# Minibinder variants against a DUF1801 domain

The target is a DUF1801 domain-containing protein from Chloroflexota.

Target sequence: MSREPGDGLKRENIYEVWGDLVENAAAAAPALIHAIYAALQEAHLAEYFNCREEYARHDGRPFLVLQWGSFEAHIDARPFGRHLDVYGILTIRRGLLDHPDPAVRIASLEGWERRDLQIFQTILKHAMEEALDALDEGRLL

Starting binder sequence: HELAITVPIPEFDSYEDFLREVAKQFAKKAKEIFRKDNGDELTEEQDRRIAKAAINHYDSALRSAFDDLQ

The two are predicted to dock like this:
Amino acid sequence: MSREPGDGLKRENIYEVWGDLVENAAAAAPALIHAIYAALQEAHLAEYFNCREEYARHDGRPFLVLQWGSFEAHIDARPFGRHLDVYGILTIRRGLLDHPDPAVRIASLEGWERRDLQIFQTILKHAMEEALDALDEGRLL
Amino acid sequence: HELAITVPIPEFDSYEDFLREVAKQFAKKAKEIFRKDNGDELTEEQDRRIAKAAINHYDSALRSAFDDLQ
Repeated sequence: MSREPGDGLKRENIYEVWGDLVENAAAAAPALIHAIYAALQEAHLAEYFNCREEYARHDGRPFLVLQWGSFEAHIDARPFGRHLDVYGILTIRRGLLDHPDPAVRIASLEGWERRDLQIFQTILKHAMEEALDALDEGRLL
Repeated sequence: HELAITVPIPEFDSYEDFLREVAKQFAKKAKEIFRKDNGDELTEEQDRRIAKAAINHYDSALRSAFDDLQ
């Protein structure tokens, strides 16, 4: 069953939103998502991250769901006029007893959790930047 | 490629402030594209319309991520 990007994410768990707007690239949305997915697969993330392609119920477009322990990210690409809005949402799920204030929850991360968060962020942003380079250079078909 | 939008939520006290910053960074990029296409400064009306569109666009994108907005 198809879902929408962001389904199952909670506001109190969001850590970061990142993205870009790519000129005149609205039609490239599926190709970009597939390129990001391929980049993540090549990094041997299957040992640590669950990375899967989902399809939006509203319009059938692909988007990515990535899960690693308490971290979850969704990456989506959708039109903004003739341009392409590509973005990622990173969440950190801590459990039911976690403090409601995001700043306190982030301050409570242990050193190893902060390191893993930084690794996850870096891998995801790098995969997106690499796919965007390919798009900018006309290498996505 | 450098990402035009990077907004960590721990720097904000509210969803509205967070959304406004995401929308602001998105709108900045959208305005750059408009200026490049036309070579003109934005009129006050154009600036307002792009900013409003950016807020509406990202509110719709992030709404499903915020289950407690139901």

All structures and binding effects here are computed, resting on a structure prediction model's assessment of the interface and not on measurement.

## 1. F18→V, F26→K, F66→Y

With F18→V, F26→K and F66→Y in the binder, predicted binding is far weaker. In the starting design, F18 and F26 of the first helix rest against target I14/V17 and L21/F80/D85 respectively, while loop residue F66 meets target R11 and I14. The mutant cannot be placed reliably on the target, leaving the cause unresolved.

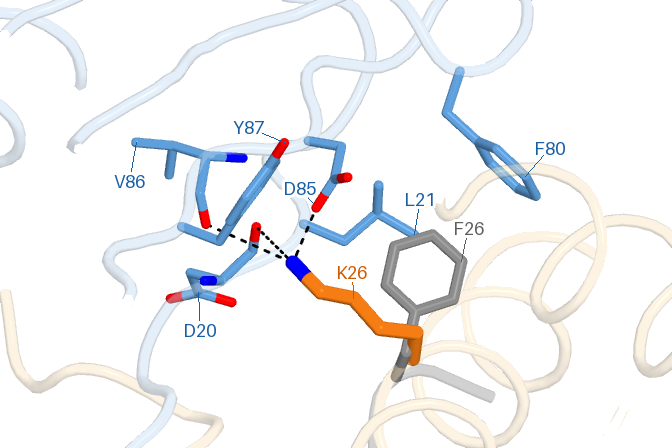
F26→K near target L21, F80 and D85, with the old side chain gray, the new one orange and target residues blue. In every panel, a dashed line is a polar contact in that particular model; only those that persist from model to model count as bonds in the text.

## 2. F26→R, S60→T

Combining F26→R with S60→T in the second helix, the mutant underperforms badly in silico. Binder R26 forms a salt bridge with target D85 but gives up the packing against target L21 and F80, while position 60 remains peripheral. An ion pair is probably a poor substitute for covering this hydrophobic patch.

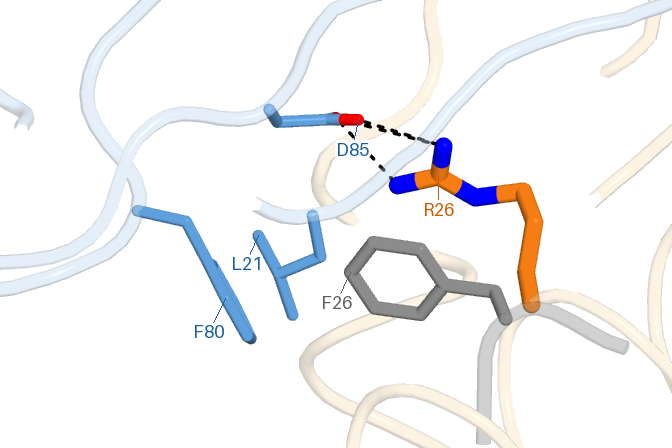
F26→R beside target L21, F80 and D85.

## 3. A30→G, D68→E

After A30→G and D68→E, the modelled interface deteriorates. Binder position 30 only grazes target L21, and position 68 has no consistent partner, before or after. These contacts explain little, although glycine may destabilize the first helix.

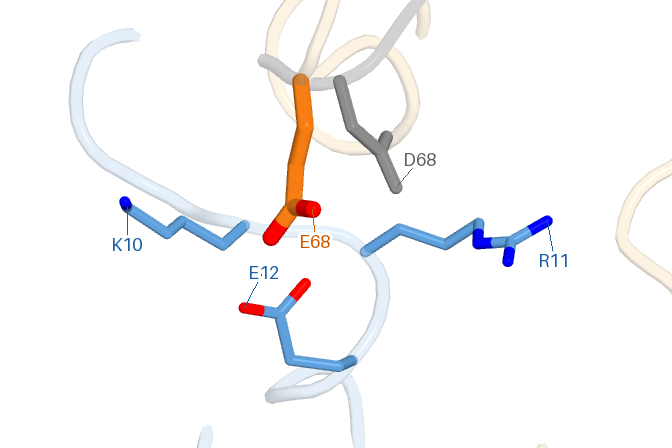
D68→E with target K10, R11 and E12.

## 4. H1→R, F26→A, A61→V

The mutant carrying H1→R, F26→A and A61→V comes out behind in the prediction. Binder R1 turns hydrogen bonds with target D20 and D136 into salt bridges, and V61 reaches target R78 as well as Y87. Binder A26, however, loses all the packing of the phenylalanine, the likeliest cost.

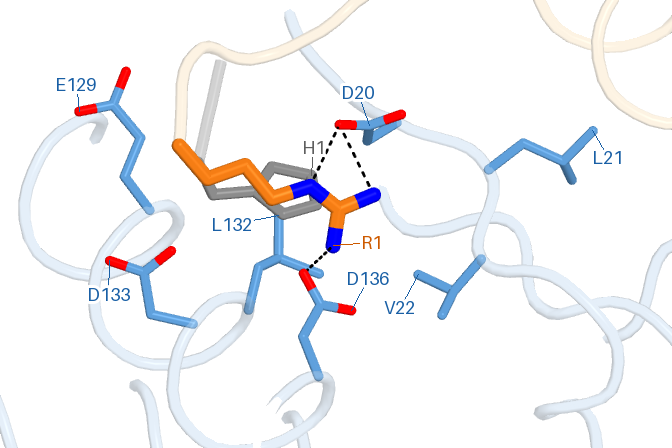
H1→R near target D20, L132, D133 and D136.

## 5. A30→E, D37→F, Y58→E

Predicted affinity decreases with A30→E, D37→F and Y58→E. Binder E30 gains packing on target L21 and F80, while F37 trades a salt bridge with target R82 for contact with target E23 and N24. In the second helix, Y58 hydrogen-bonds to target D85, whereas E58 brings a like charge close to it, a plausible penalty.

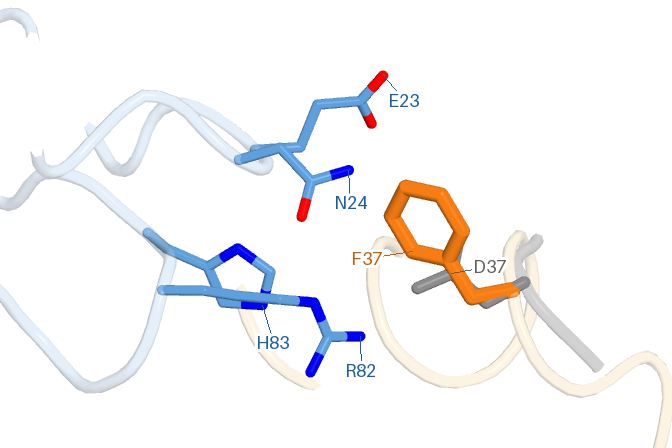
D37→F among target E23, N24, R82 and H83.

## 6. P8→K, P10→E, S60→E

With P8→K, P10→E and S60→E, the mutant outperforms the start in silico and becomes the working design. On the binder's strand, K8 packs against target E16, which proline hardly reached, though it also nears the like-charged target K125. Binder E10 retains contact with target I106, and E60 has no lasting partner. The contacts do not clearly account for the gain.

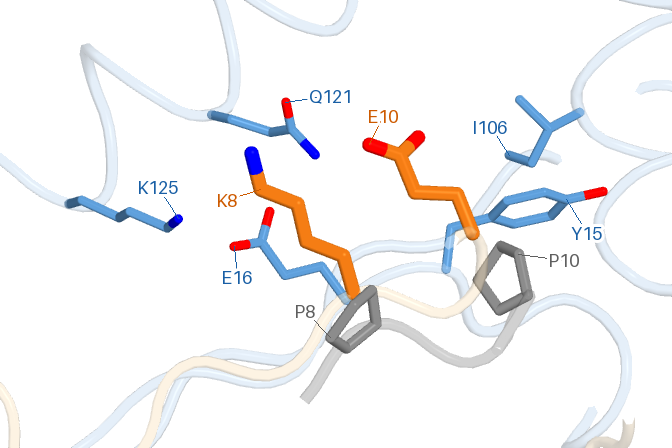
P8→K and P10→E near target Y15, E16, I106 and K125.

## 7. H1→R, D37→Q

Adding H1→R and D37→Q makes predicted binding stronger, and both changes are carried forward. The N-terminal arginine again forms salt bridges with target D20 and D136, where histidine offered hydrogen bonds. Binder D37 paired with target R82 but sat close to the acidic target E23; neutral Q37 hydrogen-bonds to both. Better charge matching at either site could explain the result.

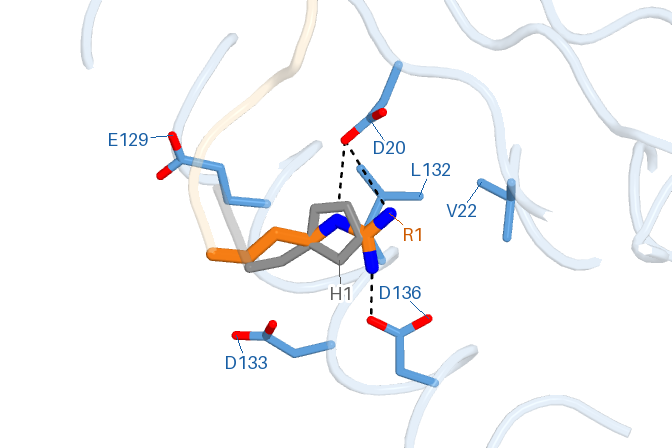
H1→R near target D20, L132 and D136.

## 8. F26→A, Y58→I

F26→A together with Y58→I lowers predicted affinity relative to the working design. The binder's two aromatic rings cover target L21, F80, D85 and Y87 between them, and neither replacement keeps a persistent contact. Every mutant lacking F26 so far has fallen behind, although always with other changes present.

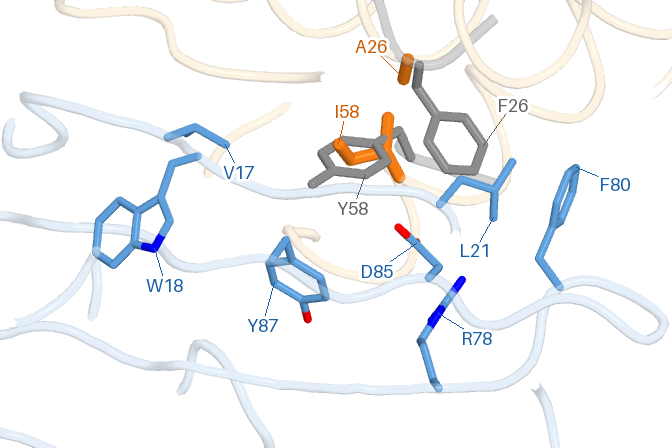
F26→A and Y58→I facing target L21, F80, D85 and Y87.

## 9. I9→L, A54→P, E60→R

The modelled interface deteriorates under I9→L, A54→P and E60→R. Binder L9 preserves the backbone hydrogen bond to target Y15 and the packing on target Y15 and P102. Positions 54 and 60 lose only marginal contacts, but binder A61 no longer packs on target Y87. Proline may distort the second helix, since it cannot donate a backbone hydrogen bond.

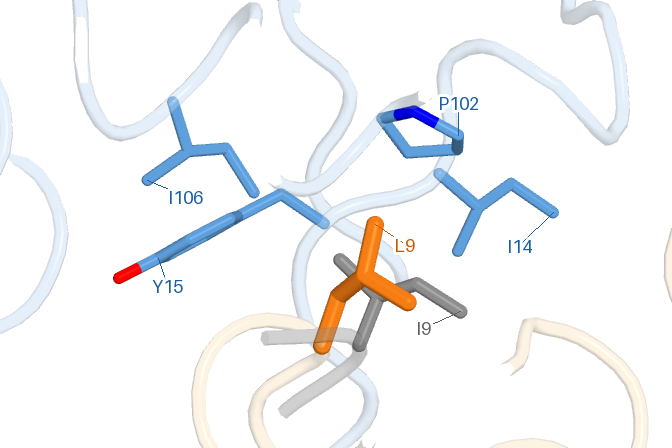
I9→L beside target I14, Y15, P102 and I106.

## 10. A61→V

On its own, A61→V comes out ahead in the prediction and joins the working design. Alanine contacts only target Y87, whereas valine also packs on target R78, and binder S64 gains a hydrogen bond to that arginine. The larger side chain appears to fill space between the second helix and the target's sheet. Both this change and H1→R belong to the unsuccessful mutant 4, which strengthens the suspicion against F26→A.

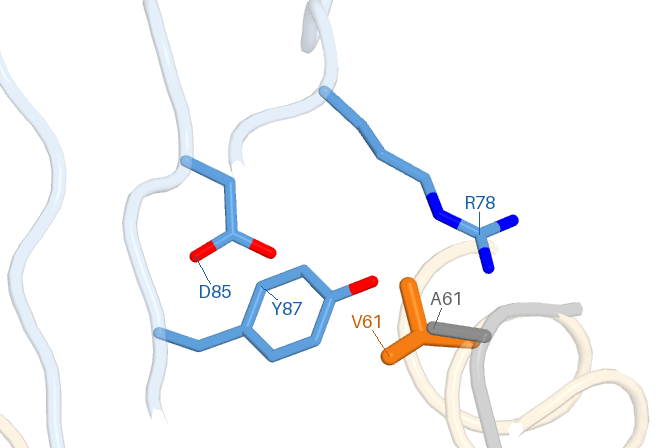
A61→V with target R78, D85 and Y87.

## 11. I9→V

I9→V leaves predicted binding essentially unchanged, and the working design stands. Just past the binder's strand, valine keeps the backbone hydrogen bond and packing with target Y15 and adds contact with target P102. The methyl group it lacks seems dispensable.

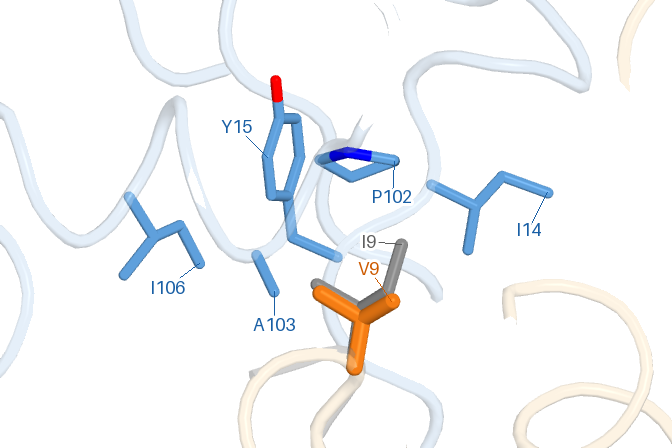
I9→V near target Y15 and P102.

## 12. I9→V, R49→A

Pairing I9→V with R49→A gives a mutant level with the working design in silico, and neither change is kept. Binder V9 again holds target Y15, this time also touching target A103. Position 49, in the second helix, makes no regular target contact as arginine or alanine, consistent with the neutral result.

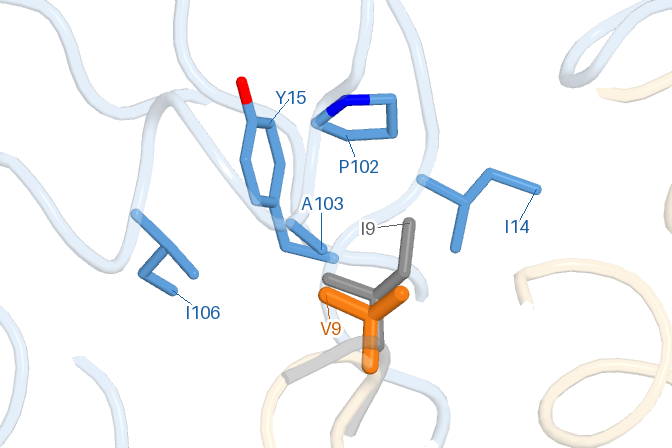
I9→V near target Y15 and A103.

## 13. F18→V, A54→M

Predicted affinity decreases sharply with F18→V and A54→M. Binder F18 packs across target I14, Y15 and E16, whereas V18 only brushes target I14 and V17. Binder I5 also loses its packing on target V17 and W18. Methionine makes fuller contact with target F80 than alanine does, but this apparently cannot offset the smaller side chain at 18.

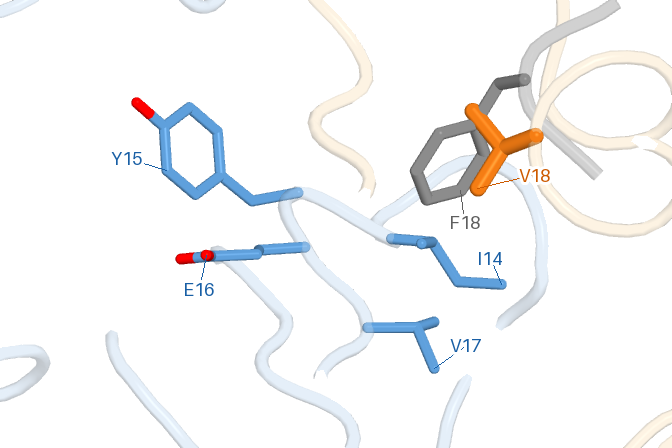
F18→V facing target I14, Y15, E16 and V17.

## 14. T6→S

The modelled interface is about the same after T6→S, so threonine stays. This binder strand position has only glancing contact with target V17 and W18, and serine adds equally faint contacts with target E16 and K125. Little seems to depend on the threonine's methyl group.

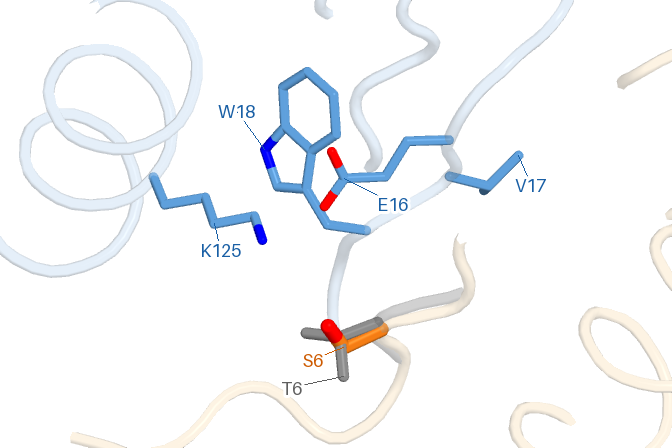
T6→S alongside target E16, V17, W18 and K125.

## 15. E2→L, F18→L, A54→M

The combination of E2→L, F18→L and A54→M underperforms the working design in silico. Binder position 2 stays peripheral and M54 again packs on target F80, but L18 retains only target I14 among the phenylalanine's partners. The binder shifts, and its I5 again loses packing on target V17 and W18. The milder decline than in mutant 13 fits leucine partly replacing the ring, though A54→M could contribute to both losses.

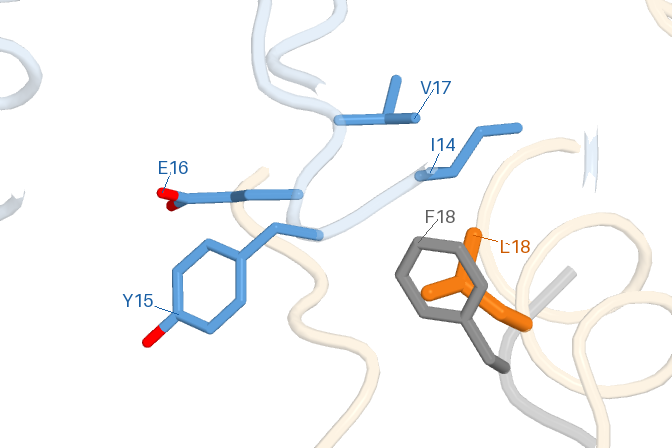
F18→L facing target I14, Y15, E16 and V17.

## 16. D68→Q

D68→Q produces no appreciable difference in predicted affinity and is not retained. In the working design, binder D68 forms a salt bridge with target R61 and a hydrogen bond with target H58. Glutamine instead hydrogen-bonds to target R61, D76 and R78, and through its backbone to target R57. The two polar arrangements appear comparable.

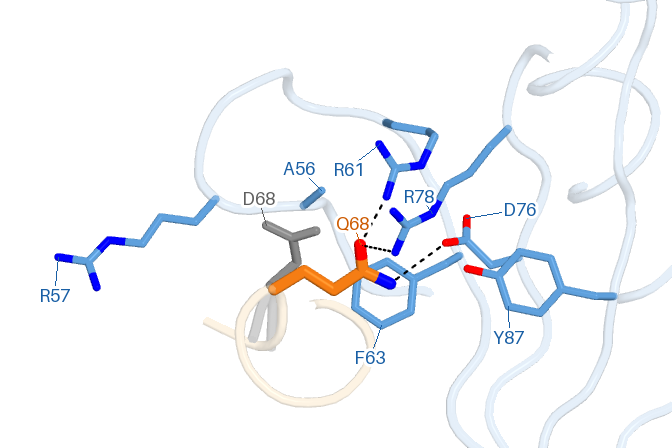
D68→Q near target R57, R61, D76 and R78.

## Final design

The best design overall is mutant 10, which carries H1→R, P8→K, P10→E, D37→Q, S60→E and A61→V. Its predicted binding is far stronger than that of the start, and its interface is modelled with confidence.

Final binder sequence: RELAITVKIEEFDSYEDFLREVAKQFAKKAKEIFRKQNGDELTEEQDRRIAKAAINHYDEVLRSAFDDLQ

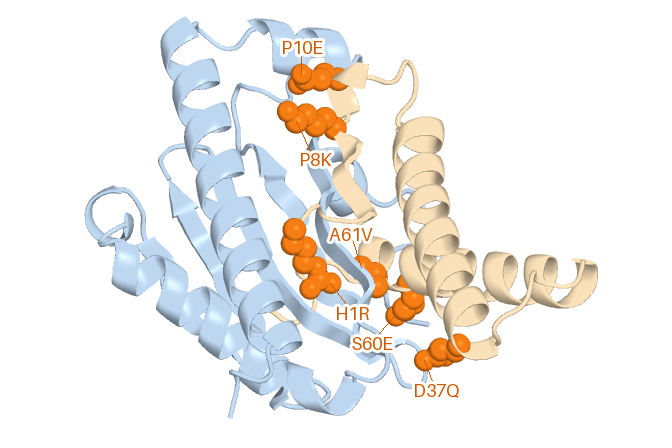
The final complex, with the target pale blue, the binder pale orange and side chains that differ from the start as orange spheres.

## What the target wants from a binder

The predictions favor a binder whose strand pairs with the target's, using the backbone of binder residues 4, 5, 7 and 9 against target G19, V17 and Y15. Hydrophobic L3 and I5 of the binder cover target W18, and position 9 accepts isoleucine or valine.

The helices appear to need large aromatic side chains: binder F18 over target residues 14–16, F26 on target L21 and F80, and Y58 at target D85. The evidence for these comes from combined changes. The one isolated gain is valine at binder position 61, against target R78 and Y87.

Around this core, the predictions favor arginine at binder position 1 for target D20 and D136, together with neutral, polar glutamine at 37 near target E23 and N24. Binder K8, E10 and E60 help as a set, for unclear reasons, while positions 6, 49 and 68 tolerate serine, alanine and glutamine respectively.

The modelled results argue against shrinking the side chains at binder positions 18 and 26, putting a charge at 26, placing an acid next to target D85, or introducing glycine or proline within the helices.